The target is a SET domain-containing protein from Nostocales.

Target sequence: MLVFRDTETKGRGIFAQQDFAKGDLIERAAVIVIPKQQVKLITKTVLLNYYFGWHGESGAIGLGFASLFNHSYHPNAVYIKNFAKNVIDIVAHQYIREGQEITINYNGQVDDISPVWFDVEE

Starting nanobody sequence: QWQLVESGGGLVQAGGSLRLSCTASGFTFELYNMGWYRQTAGNEREWVAFIFASGTTKYADSVKGRFTISRDNAKNTVYLQMNSLKPEDTAVYYCAAKQPGISDKSWGQGTPVTVSS

Modelled complex:
Amino acid sequence: MLVFRDTETKGRGIFAQQDFAKGDLIERAAVIVIPKQQVKLITKTVLLNYYFGWHGESGAIGLGFASLFNHSYHPNAVYIKNFAKNVIDIVAHQYIREGQEITINYNGQVDDISPVWFDVEE
Amino acid sequence: QWQLVESGGGLVQAGGSLRLSCTASGFTFELYNMGWYRQTAGNEREWVAFIFASGTTKYADSVKGRFTISRDNAKNTVYLQMNSLKPEDTAVYYCAAKQPGISDKSWGQGTPVTVSS
């Protein structure tokens, strides 16, 4: 169970409403696939901030909470793309206690420290 | 189909300079963020420099002031100008391409750079 909320000290985020063990499926989200020919158009909109790269230069917008998880260089979850089923699985990378924010690394690999397009505050 | 081809590596003495190039094909280059990584034997690849599709650049602390990343969208090419090279810069250098947003990277084959003392 997940909740989307603001906090006094940081912007919005997705928070656990239960404990998750490492390897637990947190969410399986369907995606809206954006054909290659339309990708340039959506990257000129606010959707650039929620956009997943997809197969063959296409893109995807995750339904549910998939596009709303915040970035961390020390994430507690990973995203896994399933191109065949057009879903994104959010999976616990470590134990997550109820009330903790759930985060992913926007660069795909949990240990990738390369930059994202915005300033990261940890 | 997708290709990133690095060139310009080689042997250079400490204090010298090299310019690496990475030519891209098979994708819409101007929409992609581009980066350079390097890898020494027995270690994981480390990020070196990144240039966004917008032209904004970012650098790892170990190379700030010495390395400059740039791109030429007309030639589908990203460059890494490496000045004041140190033996610690010895590595295989990899070009990477990344769609904007939340995505993994695609990699080139690498070009070796050796900096002798």

All structures and binding effects described here are computed, not measured.

Ile102→Met + Ser103→Leu, in the binder's CDR3, signals a large predicted affinity loss. In the starting design, residue 102 pairs its backbone with target Tyr51 and Gly53 and nestles against Phe52, Tyr79 and Tyr106, while residue 103 pairs with the backbone of target Tyr106. The variant cannot be placed reliably, so the cause is unclear, and the starting design remains the incumbent.

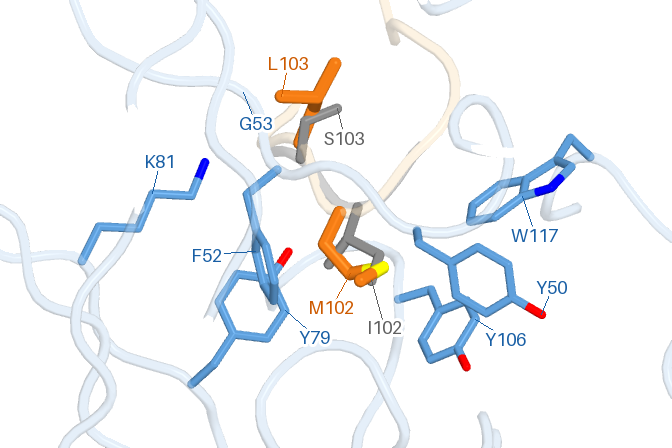
Ile102→Met + Ser103→Leu, with old side chains gray, new ones orange, and target residues including Phe52, Tyr79 and Tyr106 blue. Only one of the repeated predictions is pictured each time, with dashes for its possible hydrogen bonds; the description keeps to bonds found in a majority of the models.

With Asp104→Ser in CDR3, modelled affinity decreases relative to the incumbent. The aspartate only grazes the target, around Asn107 and Gln109 among others. The serine design has no dependable pose, and the contacts leave the loss unexplained.

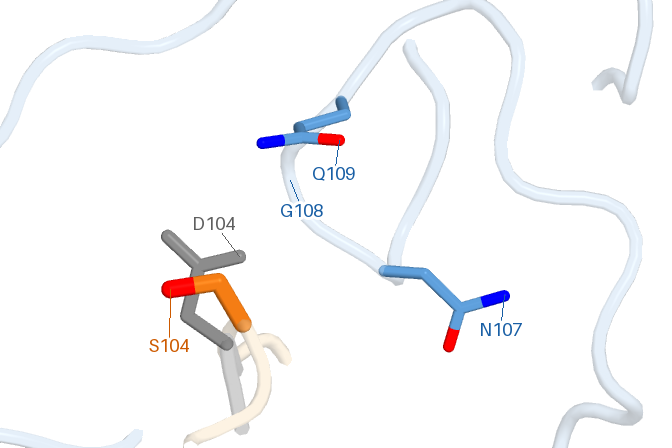
Asp104→Ser beside target Asn107, Gly108 and Gln109.

Carrying Leu31→Tyr in CDR1, the binder is predicted to perform like the incumbent. Leucine rests against target Lys40, and the larger ring also reaches Val39, but binder Phe27 loses contact with target Glu57. These changes may cancel, and leucine stays.

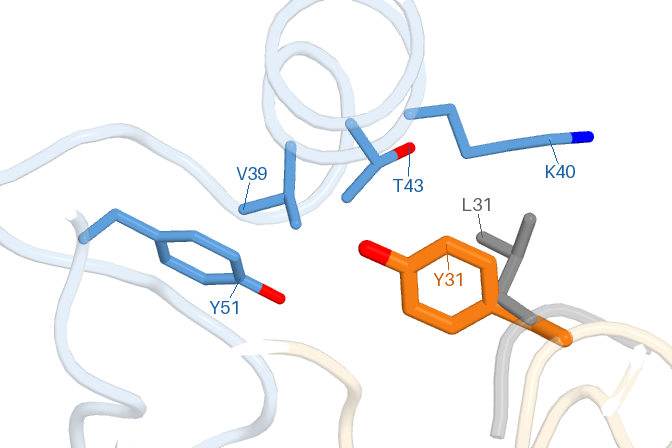
Leu31→Tyr near target Val39 and Lys40.

Judged against the incumbent, Gln99→Arg + Gly101→Pro in CDR3 confers diminished predicted binding. The glutamine hydrogen-bonds to target Tyr51 and the backbone of Trp54 and Ser58, while the glycine makes only glancing contact. No trustworthy pose emerges. Arginine may be too long for those bonds, or proline may restrict the loop.

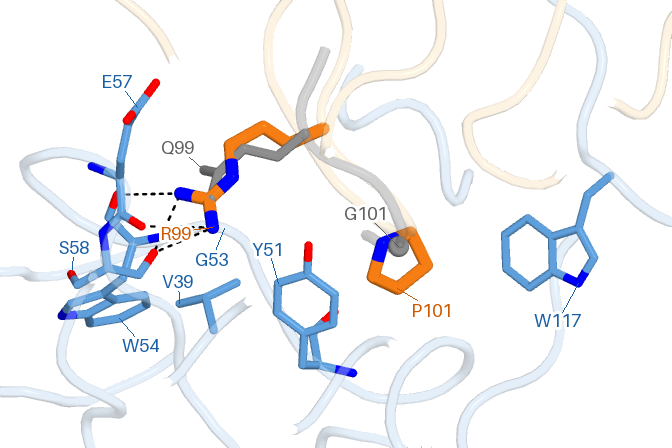
Gln99→Arg + Gly101→Pro with target Tyr51, Trp54 and Ser58.

Upon Ile102→Leu, the complex is expected to form about as readily. Leucine preserves the backbone pairing and aromatic neighbours, adding contacts with target Tyr50 and Lys81. However, binder Trp47 and Lys105 lose interactions with target Ser114. The site seems to accept either isomer, and the incumbent stands.

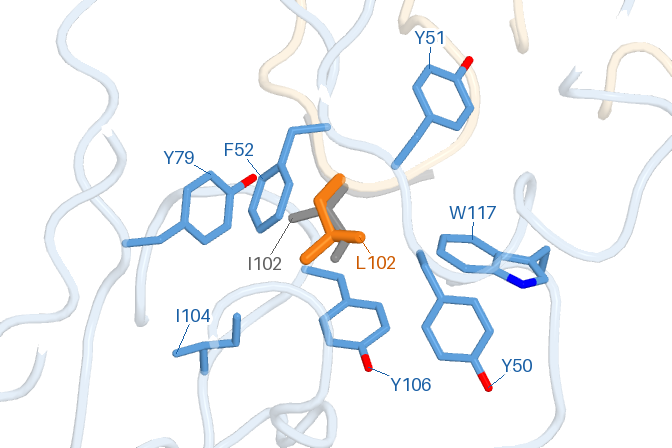
Ile102→Leu among target Tyr50, Phe52, Tyr79 and Tyr106.

Ile102→Tyr registers as a predicted affinity loss. The model finds no convincing placement for this design. A rigid, hydroxyl-tipped ring may fit poorly among the target aromatics that accommodate isoleucine and leucine.

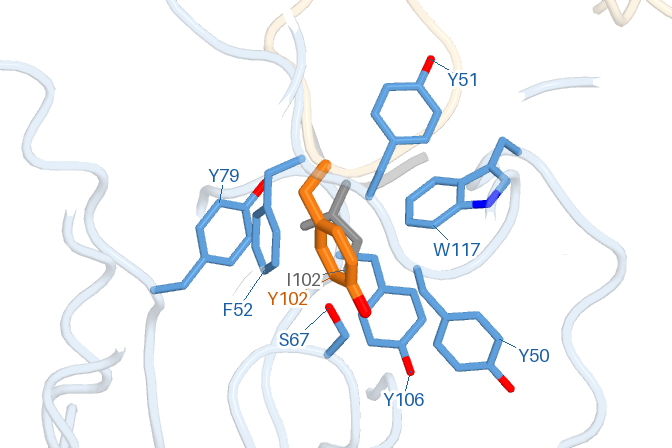
Ile102→Tyr with target Phe52, Tyr79 and Tyr106.

With Gln99→Lys + Lys105→Leu in CDR3, computed affinity falls far below the incumbent's. The pair replaces the hydrogen-bonding amide at 99 and removes the amine at 105, which forms a salt bridge with target Asp112 and a hydrogen bond with Ser114. Either loss could matter, and there is no reliable pose to inspect.

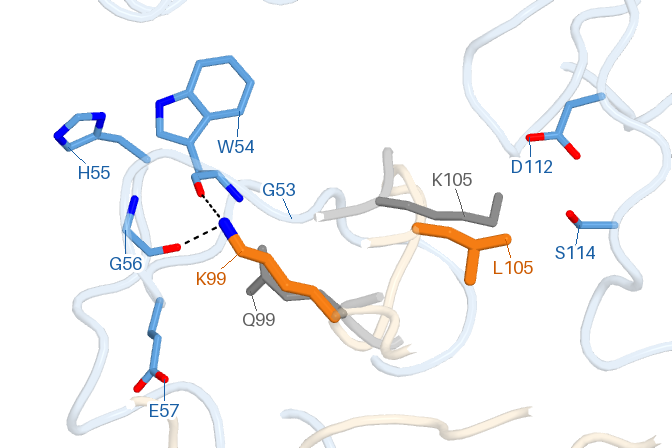
Gln99→Lys + Lys105→Leu with target Trp54, Asp112 and Ser114.

Given Phe52→Trp + Ile102→Lys, the binder is predicted to outperform the incumbent, and both substitutions carry forward. In CDR2, tryptophan retains contact with target Pro115, trades Val116 for Asp119 and Val120, and hydrogen-bonds to the Trp117 backbone. The lysine lies among the target's aromatics and bonds to its Tyr50 backbone. A long hydrocarbon stem with a polar tip plausibly suits that site, although this design cannot separate the two effects.

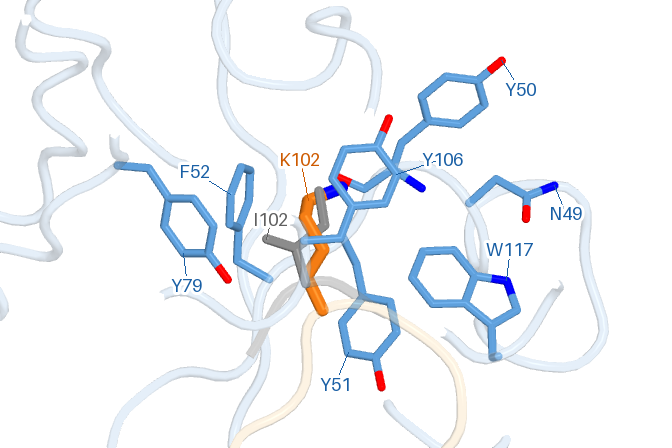
Ile102→Lys among target Tyr50, Phe52, Tyr106 and Trp117.

Compared with the incumbent, Asn33→Ser in CDR1 confers improved modelled binding and is kept. Asparagine brushes target Trp117, whereas serine makes no lasting contact. The pose shifts: binder Thr28 regains hydrogen bonds to target Glu57 that the previous design had lost, and binder Glu30 forms a salt bridge with target Lys40. Other contacts disappear, including the bond from binder Trp52 to target Trp117, so the benefit is probably a net effect of reseating.

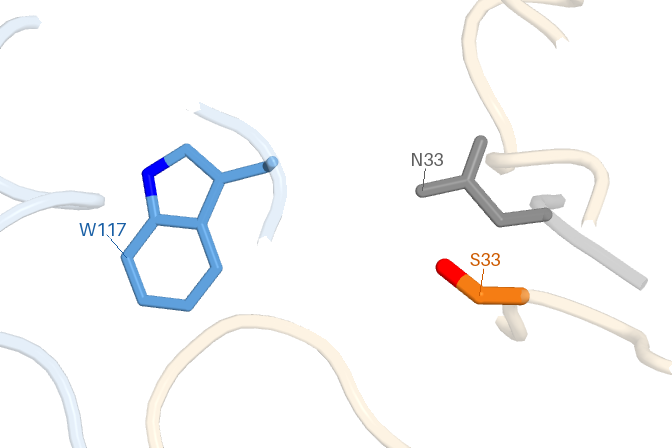
Asn33→Ser beside target Trp117.

Upon Trp52→Glu + Lys102→Phe, the complex is predicted to form much less readily. Glutamate gives up the packing along target Pro115, Val116 and Trp117, a nonpolar stretch unlikely to welcome a charge. Phenylalanine keeps the backbone pairing and aromatic contacts but cannot make lysine's hydrogen bonds to target Asn49 and Tyr50. Both changes may contribute.

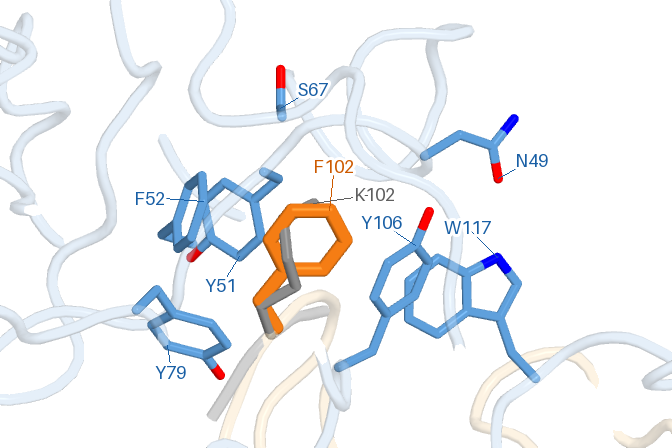
Lys102→Phe with target Asn49, Phe52, Tyr79 and Tyr106.

Lys98→Ser + Asp104→Ser in CDR3 signals a predicted affinity gain and becomes the incumbent. Residue 98 stops touching target Asn107, which now hydrogen-bonds with binder Lys105. Residue 104 loses a bond to target Gln109 but also sheds a negative charge near Asp112, perhaps relieving repulsion. Since Asp104→Ser alone hurt the starting design, any benefit from it apparently depends on its partner or the intervening substitutions.

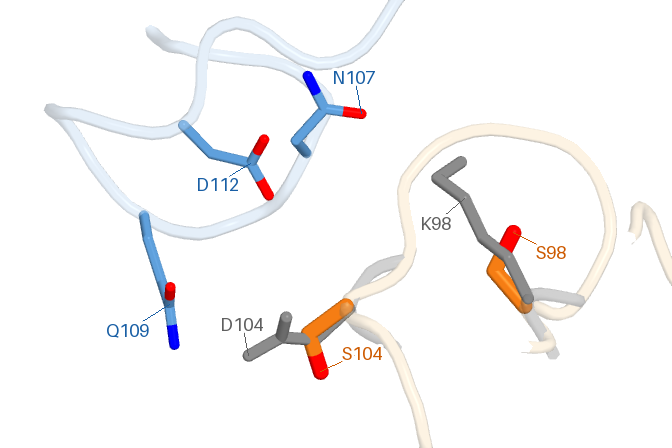
Lys98→Ser + Asp104→Ser near target Asn107, Gln109 and Asp112.

With Tyr32→Arg in CDR1, predicted affinity drops sharply relative to the incumbent. Tyrosine both leans on and hydrogen-bonds to target Glu57. Arginine makes a salt bridge instead, while binder Lys58 loses its bonds to the backbone of target Val116 and Phe118. The charge pair seems insufficient to repay those losses.

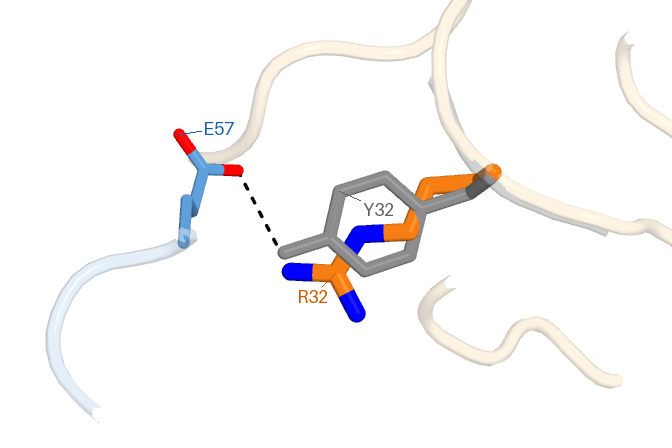
Tyr32→Arg beside target Glu57.

Bearing Trp52→Phe, the binder is expected to perform like the incumbent, so tryptophan stays. Both rings cover target Pro115, Val116 and Trp117. This suggests that Lys102 mattered more in the earlier paired gain, although the binder has changed since then.

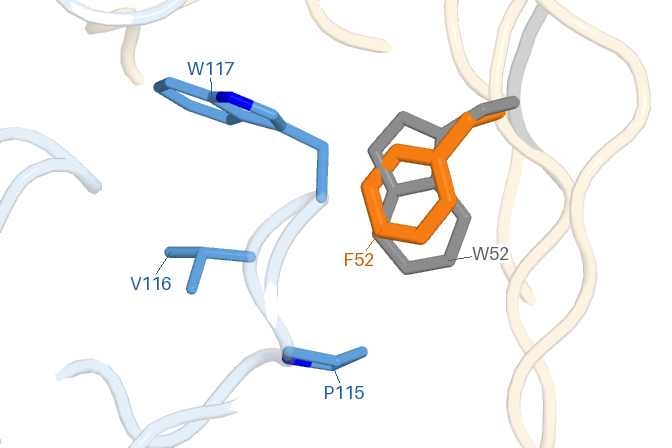
Trp52→Phe with target Pro115, Val116 and Trp117.

Set against the incumbent, Trp52→Met + Gln99→Ser confers greatly diminished computed binding. Of tryptophan's partners, methionine retains only target Trp117. Serine, presumably too short, loses glutamine's bonds to the backbone of target Trp54 and Ser58. Two patches erode together, so neither can take sole blame.

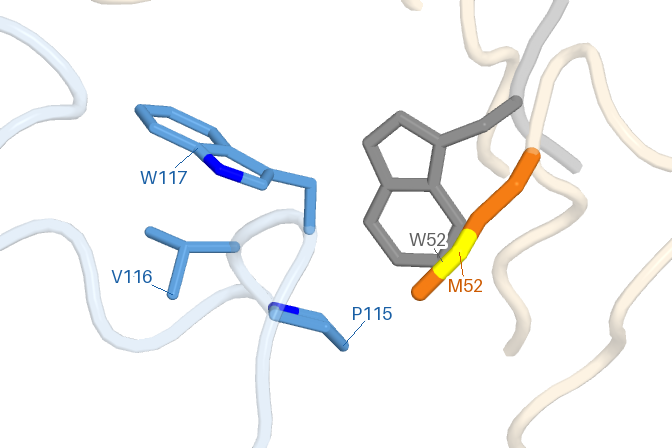
Trp52→Met with target Pro115, Val116 and Trp117.

Upon Thr28→Val + Gly101→Ser, the modelled complex forms far less readily. In CDR1, valine lacks the hydroxyl that bonds to target Lys36 and Glu57, leaving only a backbone bond to the latter. Serine adds bonds to the backbone of target Leu48 and Tyr51, but binder Tyr32 and Lys58 lose hydrogen bonds. The local additions appear to be outweighed.

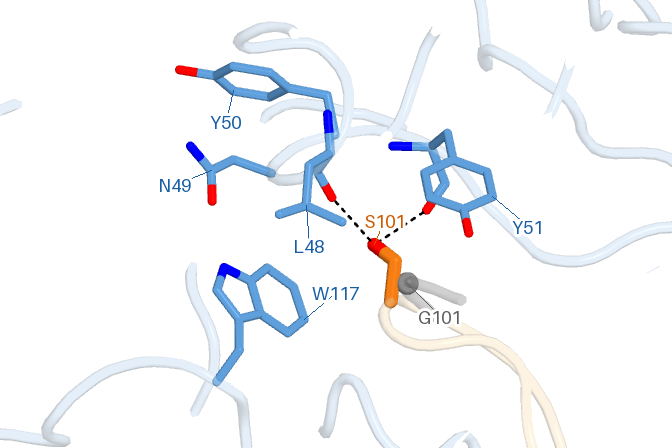
Gly101→Ser near target Leu48 and Tyr51.

Tyr32→His registers as roughly neutral for predicted affinity and is not adopted. Histidine merely skims target Glu57, and binder Thr28 loses its bond to target Lys36. Tyrosine's contacts therefore look dispensable, suggesting that arginine's penalty came from something else, perhaps the disturbance at binder Lys58.

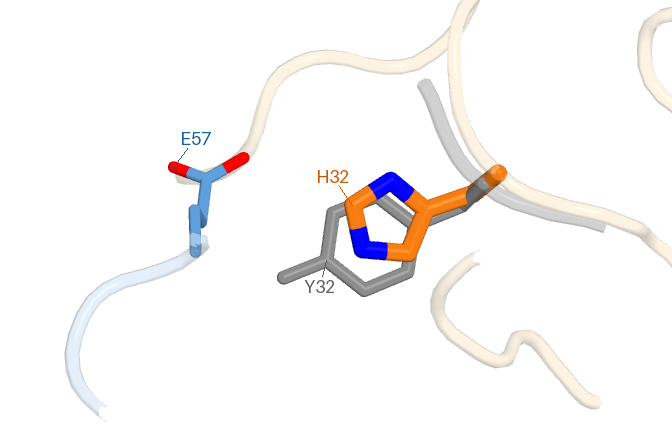
Tyr32→His beside target Glu57.

With Trp52→Asp + Ser103→Asp, computed affinity decreases steeply from the incumbent's. Residue 103 gains packing and a salt bridge with target Lys81, but residue 52 loses all stable contact, and binder Thr28 releases target Lys36 and Glu57. Removing the aromatic ring is a plausible cause, though it is not isolated here.

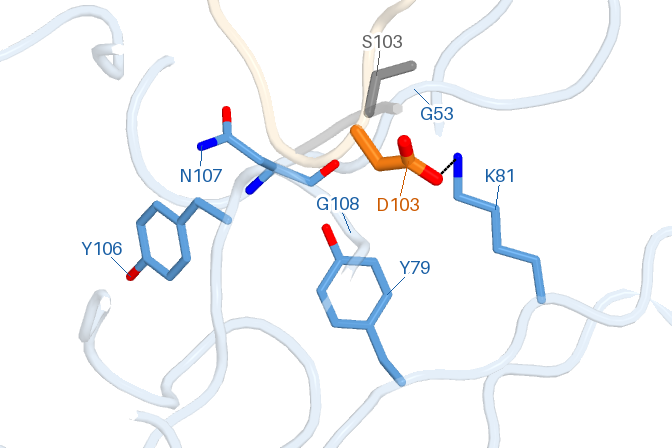
Ser103→Asp among target Tyr79, Lys81 and Asn107.

Carrying Ser103→Asn, the binder is predicted to underperform the incumbent by a wide margin. Asparagine keeps the backbone bonds to target Tyr79 and Tyr106 and adds a hydrogen bond to Lys81. Yet in CDR2, binder Lys58 loses its bonds to target Val116 and Phe118 and its salt bridge with Asp119. The extra bulk may nudge the binder enough to break these contacts.

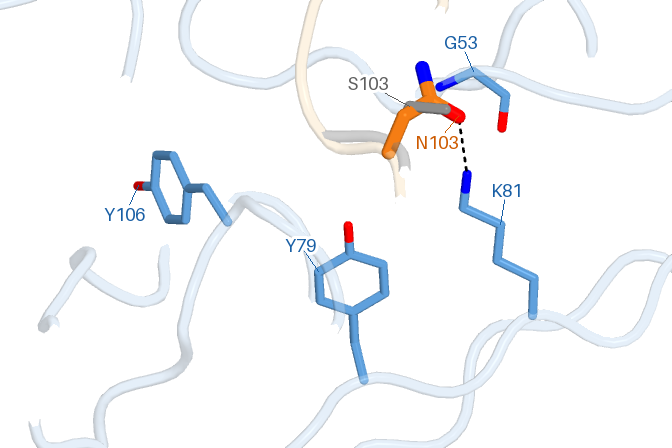
Ser103→Asn among target Tyr79, Lys81 and Tyr106.

The best design combines Asn33→Ser + Phe52→Trp + Lys98→Ser + Ile102→Lys + Asp104→Ser. It is predicted to bind far better than the starting design, with a confidently modelled interface.

Final sequence: QWQLVESGGGLVQAGGSLRLSCTASGFTFELYSMGWYRQTAGNEREWVAFIWASGTTKYADSVKGRFTISRDNAKNTVYLQMNSLKPEDTAVYYCAASQPGKSSKSWGQGTPVTVSS

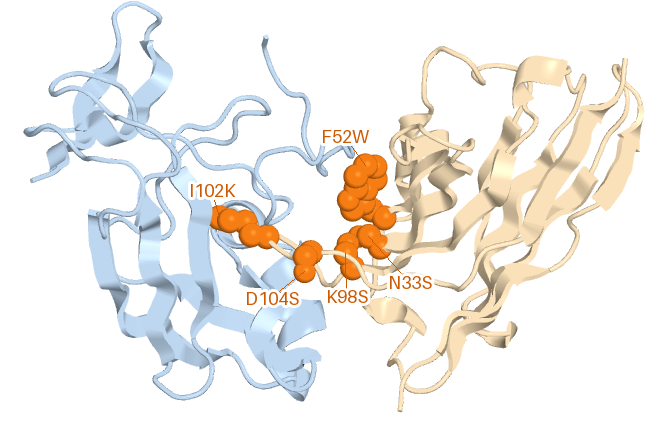
The final complex, with the target pale blue, the binder pale orange and the substituted side chains as orange spheres.

Against this target, the predictions favor a CDR3 whose backbone at 102 and 103 pairs with target Tyr51, Gly53 and Tyr106. Binder position 102 suits a nonaromatic chain that fits among the target's rings, with lysine also reaching backbone oxygens. The best design keeps a small serine at 103, glutamine at 99 for the target's backbone, and lysine at 105 opposite target Asp112. Serine is also favored at 33, and at 98 and 104 as a pair.

In CDR2, the predictions favor tryptophan or phenylalanine at 52 over target Pro115 through Trp117, with binder Lys58 bonding alongside and framework Tyr37 and Trp47 meeting target Ser114. In CDR1, Thr28 supplies a hydroxyl for target Lys36 and Glu57, and Glu30 a countercharge for target Lys40, while positions 31 and 32 allow some variation.

The predictions disfavor arginine at binder position 32, tyrosine at 102 and asparagine at 103. Designs that remove the ring at 52 or replace Gln99 also fare poorly, though always with a second substitution. A new hydrogen bond or salt bridge should be weighed against what is lost elsewhere, particularly at binder Lys58.